User: A tryptophan lies among the helices of this site on a HEPN domain-containing protein, with two tyrosines nearby. What does such a surface want from a minibinder?

The target: MEIEKKKFEEMLKKAEELRKSGSFDLSMEEDLSIAVMNLVSIEEHLFFTASKTKDSKYLDILNEARGIRKELLGKMIPINEGESWCISKHLLAAAMRIMEVGTKLLSENKKEEAEKMFQNAYHLYSAFWGIRLKLIDVSAGDKSNGGMKGAEENGAKKPWTVEDIVEKLVDCCKE

The starting binder, 64 residues long: RHYTMDEAAKMLKKAADEGLESIKEFVKELKKNAHSQRGMFTYFFVLFLIEPFFGEEVLKEVLQ

This is the structural model for those sequences.
């Protein structure tokens, strides 16, 4: 089976058009996703450091990091998207952590276990992009009525394992 | 070496003009050079963008 070259070129042209219009920039969006996952890791680390040292200055830094992370995530997933907002942070954090597990397994010469972890990380990262790009399609294409609350309205009709994962992670606002 | 997403998009466009084998080789190069967190997530994002356009058997070959 071969790639649909024409459709692939059309996707690249659309991405360039969105970049020029200011609606979507592939490189900036990639960097934002990586920044968000690292900020979540920083927040987690600061929480444990504050608890271990009993020094409240780490909680002040934690609040600053949380504020920045909410702002950067908001550039990709508006906070009014409800469950998509809550899930997106956890998808990025989990993808990063699972990728780190895979890296450690690889350093121990456990290639098959490492590859399974990398596949899991890839699927979670892909779920985030599935959510993000769906929002772009609504705002860039046509829709005044994008009353979309998360990704679950499309997941039930597609053979999409990633969307199935998103549905199962729906209740994450309190974490 | 490490690719930015802008460099990767440019290389993907060039590879698509040259044909499927060039796309396969570029994706294998991204995987080979994905030694850092940034490199791994760039590789994942490129793979996500091209996956709908590749057949399952082609993706298996690239992902090995």
């Amino acid at each position: 089976m071969e790639i649909e070259k024409k459709k692939f070129e059309e996707m690249l042209k659309k991405a360039e058009e969105l970049r020029k219009s200011g609606s979507f920039d592939l490189s900036m969006e990639e960097d934002l996703s990586i920044a968000v996952m690292n900020l979540v890791s920083i927040e987690e680390h600061l929480f444990f450091t504050a608890s271990k040292t009993k020094d409240s200055k780490y909680l002040d830094i934690l609040n600053e990091a949380r504020g920045i992370r909410k702002e950067l995530l908001g550039k990709m997933i508006p906070i009014n998207e409800g469950e998509s907002w809550c899930i997106s942070k956890h998808l990025l954090a989990a993808a990063m952590r699972i990728m780190e597990v895979g890296t450690k397994l690889l350093s121990e010469n456990k290639k098959e276990e490492a590859e399974k972890m990398f596949q899991n990380a890839y699927h979670l990262y892909s779920a985030f992009w599935g959510i993000r790009l769906k929002l772009i399609d609504v705002s860039a294409g046509d829709k005044s009525n994008g009353g979309m609350k998360g990704a679950e309205e499309n997941g039930a009709k597609k053979p999409w394992t990633v969307e199935d994962i998103v549905e199962k992670l729906v209740d994450c606002c309190k974490e | 070496r490490h690719y930015t997403m802008d460099e990767a998009a440019k290389m993907l466009k060039k590879a698509a003009d040259e044909g499927l084998e060039s796309i396969k080789e570029f994706v294998k190069e991204l995987k080979k050079n994905a030694h850092s967190q940034r490199g791994m997530f760039t590789y994942f994002f490129v793979l996500f963008l091209i996956e709908p356009f590749f057949g399952e058997e082609v993706l298996k070959e690239v992902l090995q």

Expert: That tryptophan is the target's W129. All structures and outcomes here are computed, with each effect judged by how a prediction model rates the interface and nothing measured in a lab. Each design is compared with the parent, the best binder so far.

User: The binder's F45, in helix 3, rests against target L26, E30 and W129. What does the replacement F45V do?

Expert: Predicted binding is far weaker, and the binder cannot be placed reliably. Valine probably lacks the reach to fill the ring's space beside W129.

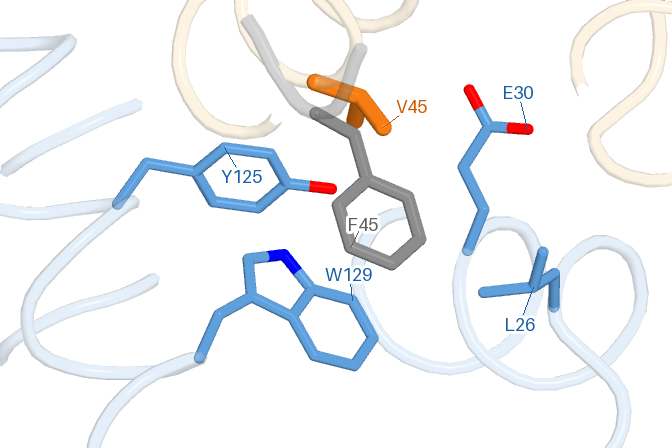
F45V overlaid on the parent's pose near target L26, E30, Y125 and W129, with the old side chain gray, the new one orange and target residues blue. Here and below, any dashes link polar atoms that lie close in one sampled model; a bond that most other predictions lack is treated as absent in the text.

User: A9, in binder helix 1, has no consistent partner on the target. How about A9V?

Expert: It is predicted to bind better and becomes the parent. V9 only grazes target L12 and L26, while binder L20 gains target M1 and binder F54 shifts from target I3 to K5. The added bulk may settle the helix against the surface.

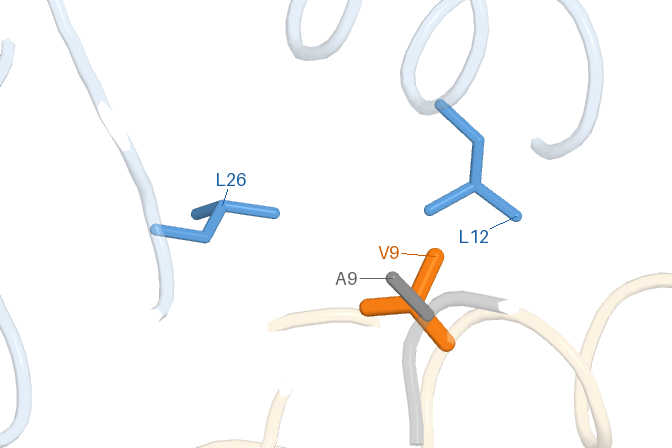
A9V beside target L12 and L26.

User: And L49P, where the helix 3 leucine contacts target M11?

Expert: That is predicted to destabilize the complex greatly, leaving no trustworthy arrangement. Proline lacks a backbone amide hydrogen, so it likely distorts the helix as well as removing a nonpolar contact.

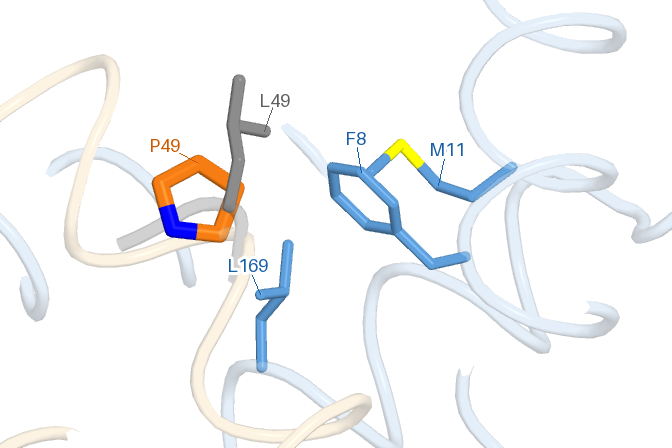
L49P overlaid on the parent's pose near target F8, M11 and L169.

User: Binder F53, late in helix 3, lies against target K7, F8 and M11. What happens with F53R?

Expert: The design is far inferior by the score, and its placement is uncertain. Arginine presumably brings an unwelcome positive charge into a greasy patch beside a lysine.

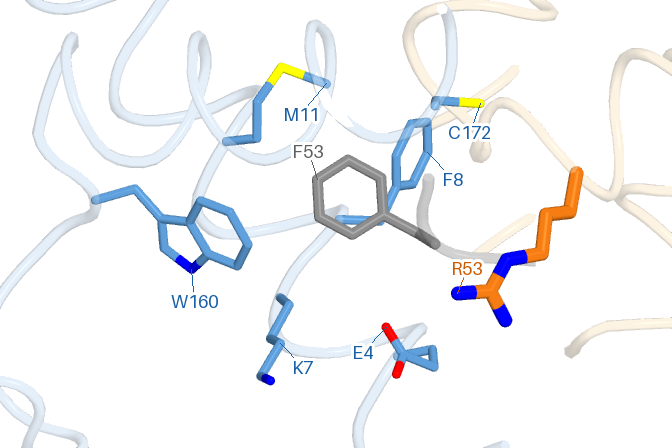
F53R overlaid on the parent's pose near target K7, F8, M11 and W160.

User: What of L20I in helix 2, where leucine touches target M1?

Expert: It is predicted to bind much worse. I20 keeps no steady contact, and despite gains elsewhere, binder F41, F45 and F54 lose target M96, E30 and K5, respectively. Branching next to the backbone may shift how the helices sit.

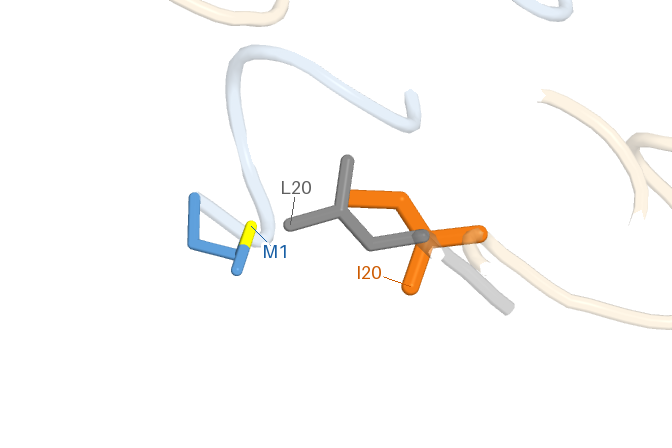
L20I beside target M1.

User: Binder F48, in helix 3, covers target S126, W129 and L133 and has a backbone hydrogen bond with Y122. How does F48E fare?

Expert: Predicted binding is much weaker, with no dependable docking. Burying a carboxylate against tryptophan and leucine is probably too costly.

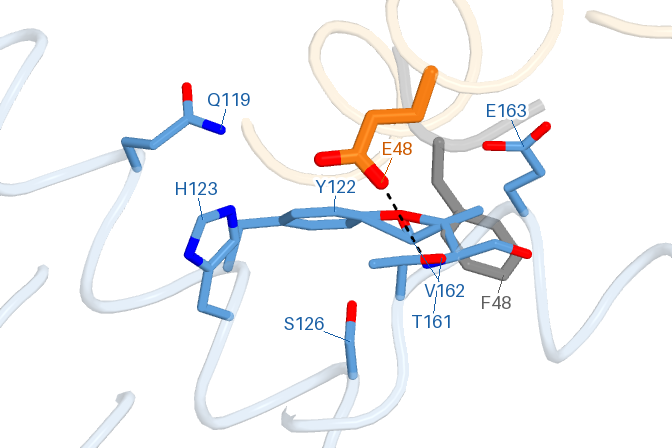
F48E with target Y122, H123, S126 and V162.

User: In helix 1, binder M5 meets target L26, S27 and E30. What does M5Q give?

Expert: A design that is far inferior by the score and has no convincing bound position. Glutamine is similar in length to methionine, so its polarity beside target L26 is the likely problem.

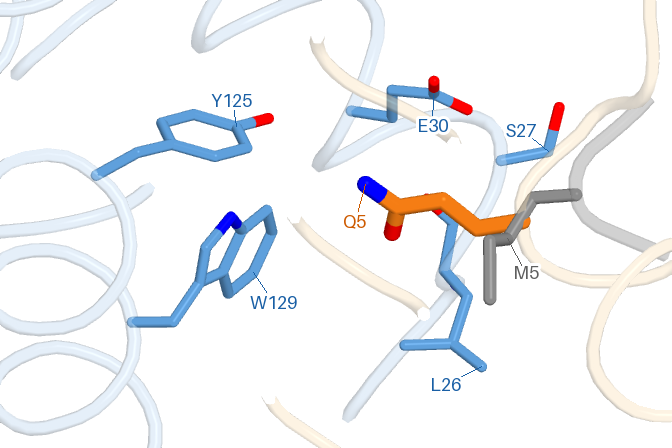
M5Q with target L26, S27, E30 and W129.

User: And F44H? That helix 3 ring sits among target F118, A121, Y122 and Y125.

Expert: The replacement is predicted to destabilize the complex severely, and the new contacts cannot be trusted. Histidine keeps a ring, but apparently one too small or polar for this aromatic pocket.

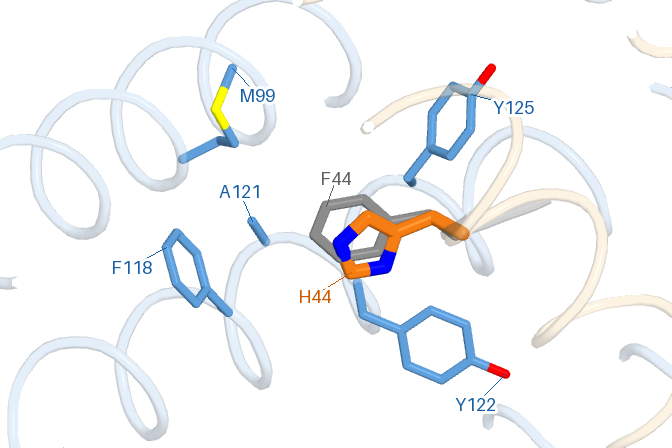
F44H overlaid on the parent's pose among target F118, A121, Y122 and Y125.

User: Binder E51, in helix 3, leans on target Y122 and hydrogen-bonds to it. What about E51K?

Expert: It is predicted to bind worse. Lysine merely brushes target Y122 and H123, and the backbone hydrogen bond between binder L47 and Y122 disappears. The tyrosine may need an acceptor here, which lysine's side chain cannot supply.

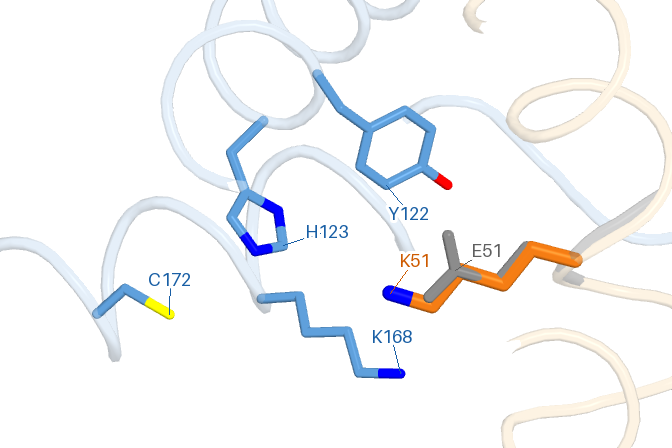
E51K with target Y122, H123, K168 and C172.

User: Back at binder F53, against target K7, F8 and M11, what does F53V do?

Expert: Predicted binding is far weaker, and no reliable complex emerges. Since both arginine and valine fall short, the patch seems to need size and nonpolar character together.

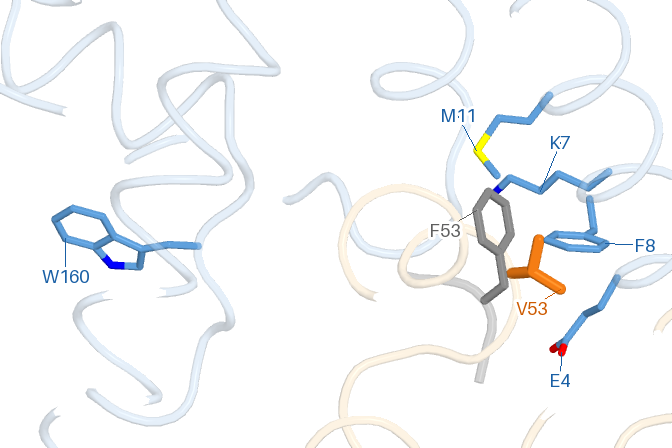
F53V with target K7, F8, M11 and W160.

User: Binder Q37, early in helix 3, hydrogen-bonds to target N38 and touches M96 and M99. How does Q37N compare?

Expert: It is inferior by the score. Of those partners N37 keeps only M99, probably because the shorter side chain cannot carry its amide as far as N38.

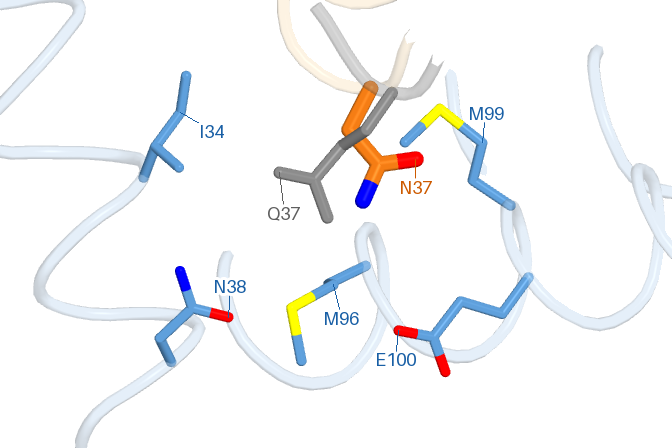
Q37N with target N38, M96 and M99.

User: What about P52V, where the helix 3 proline just skims target E4?

Expert: This is predicted to stabilize the complex, so it joins A9V in the parent. V52 meets target A140, binder K13 gains target F8, and binder L20 and I23 reach target I3, though some contacts with target E30 and M11 go. Removing proline may make the helix more regular, and the new packing may also help.

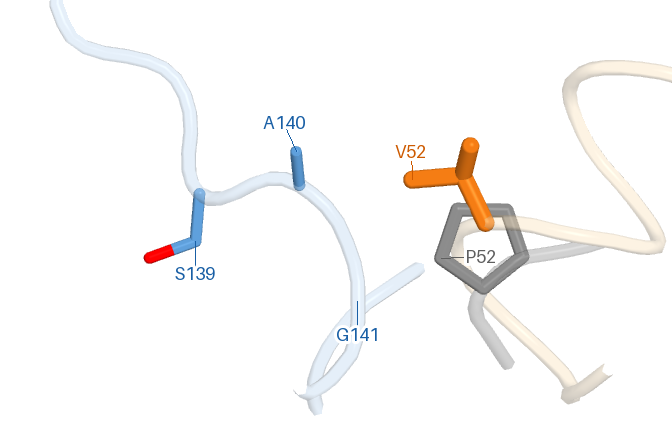
P52V near target S139, A140 and G141, with the old binder overlaid on the new pose.

User: Binder L12, in helix 1, presses on target F8. And L12V?

Expert: It is predicted to bind far worse. V12 still touches F8, but binder I23 and V58 lose target I3, and binder V52 loses target A140. Leucine may brace the binder's fold in a way the shorter valine cannot.

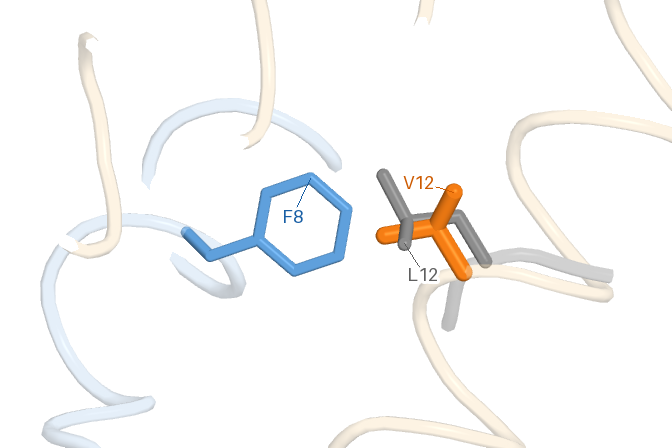
L12V beside target F8.

User: Binder M5 now contacts target L26 and E30, with a backbone hydrogen bond to E30. What comes of M5F?

Expert: The design is superior by the score and becomes the parent. F5 keeps those contacts and adds target W129, although hydrogen bonds from binder Q37 to target N38 and binder T42 to target E30 are lost. Aromatic packing on the tryptophan plausibly outweighs them.

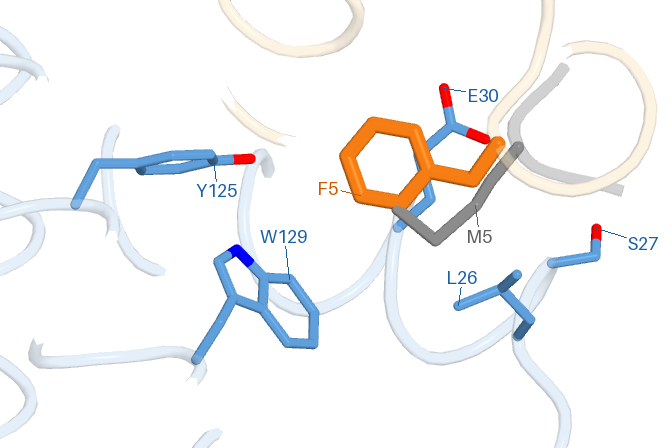
M5F with target L26, E30, Y125 and W129.

User: With that ring on target L26, E30 and W129, what does F5L do?

Expert: Predicted binding is weaker, so F5 stays. Leucine touches target L26, S27 and E30 but misses W129 and the backbone hydrogen bond. Taken with methionine and glutamine, this suggests a preference for a large nonpolar group that reaches the tryptophan.

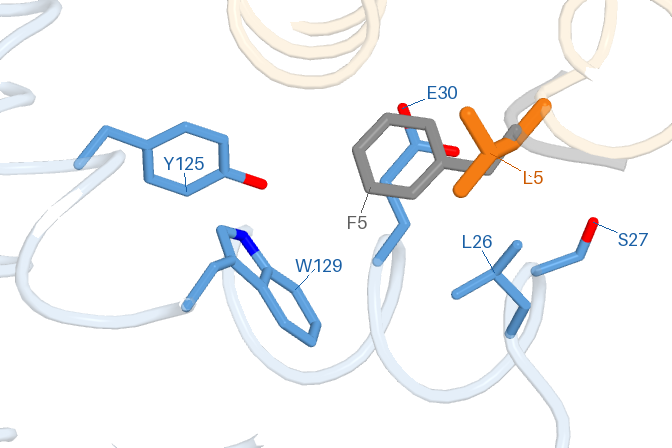
F5L with target L26, S27, E30 and W129.

User: Binder D17, in helix 1, forms a salt bridge with target K5 but sits near the like-charged E9. How does D17S fare?

Expert: It is predicted to destabilize the complex. Serine hardly reaches K5, and although binder Q37 and T42 regain their hydrogen bonds, the salt bridge seems worth more than relief from repulsion.

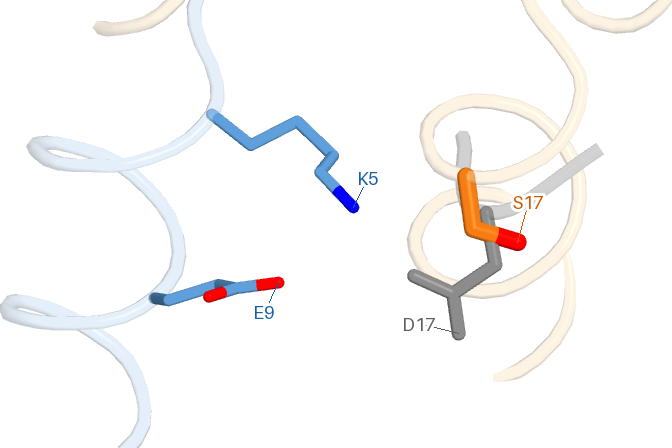
D17S beside target K5 and E9.

User: And R38K? The helix 3 arginine makes a salt bridge with target D31 and lies on I34.

Expert: Predicted binding is essentially unchanged, and the parent keeps R38. Lysine loses the bridge and only brushes target E30 and I34. The contacts do not explain why that costs so little.

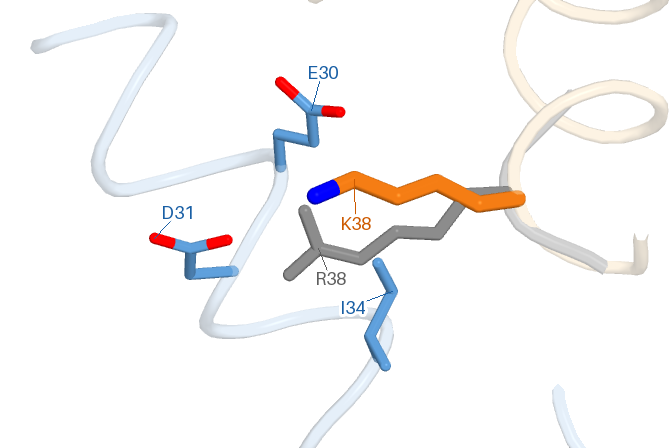
R38K with target E30, D31 and I34.

User: Which design is best overall?

Expert: The one carrying A9V+P52V+M5F, which has a confidently modelled interface and is predicted to bind far better than the start.

Its sequence: RHYTFDEAVKMLKKAADEGLESIKEFVKELKKNAHSQRGMFTYFFVLFLIEVFFGEEVLKEVLQ

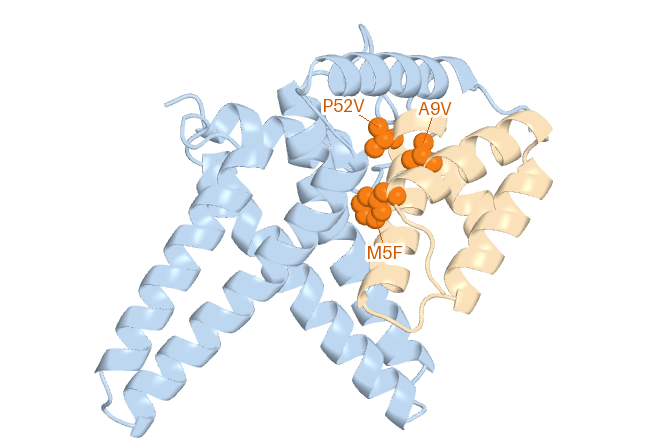
The whole final complex, with the target pale blue, the binder pale orange and the side chains that differ from the start as orange spheres.

User: So what does this target want from a binder?

Expert: The predictions favor large nonpolar rings along binder helix 3: F44 in the pocket around target F118 and Y122, F45 and F48 on target W129, and F53 against target F8 and M11. They also favor phenylalanine at binder position 5 to reach W129, valine at 9 and 52, and leucine at 12 and 20.

Among polar binder residues, they favor D17 opposite target K5, E51 beside target Y122 and glutamine over asparagine at 37, while 38 accepts arginine or lysine. They argue against shrinking the rings, putting charged or polar groups on the greasy patches, branching next to the backbone at 12 or 20, and placing proline within helix 3.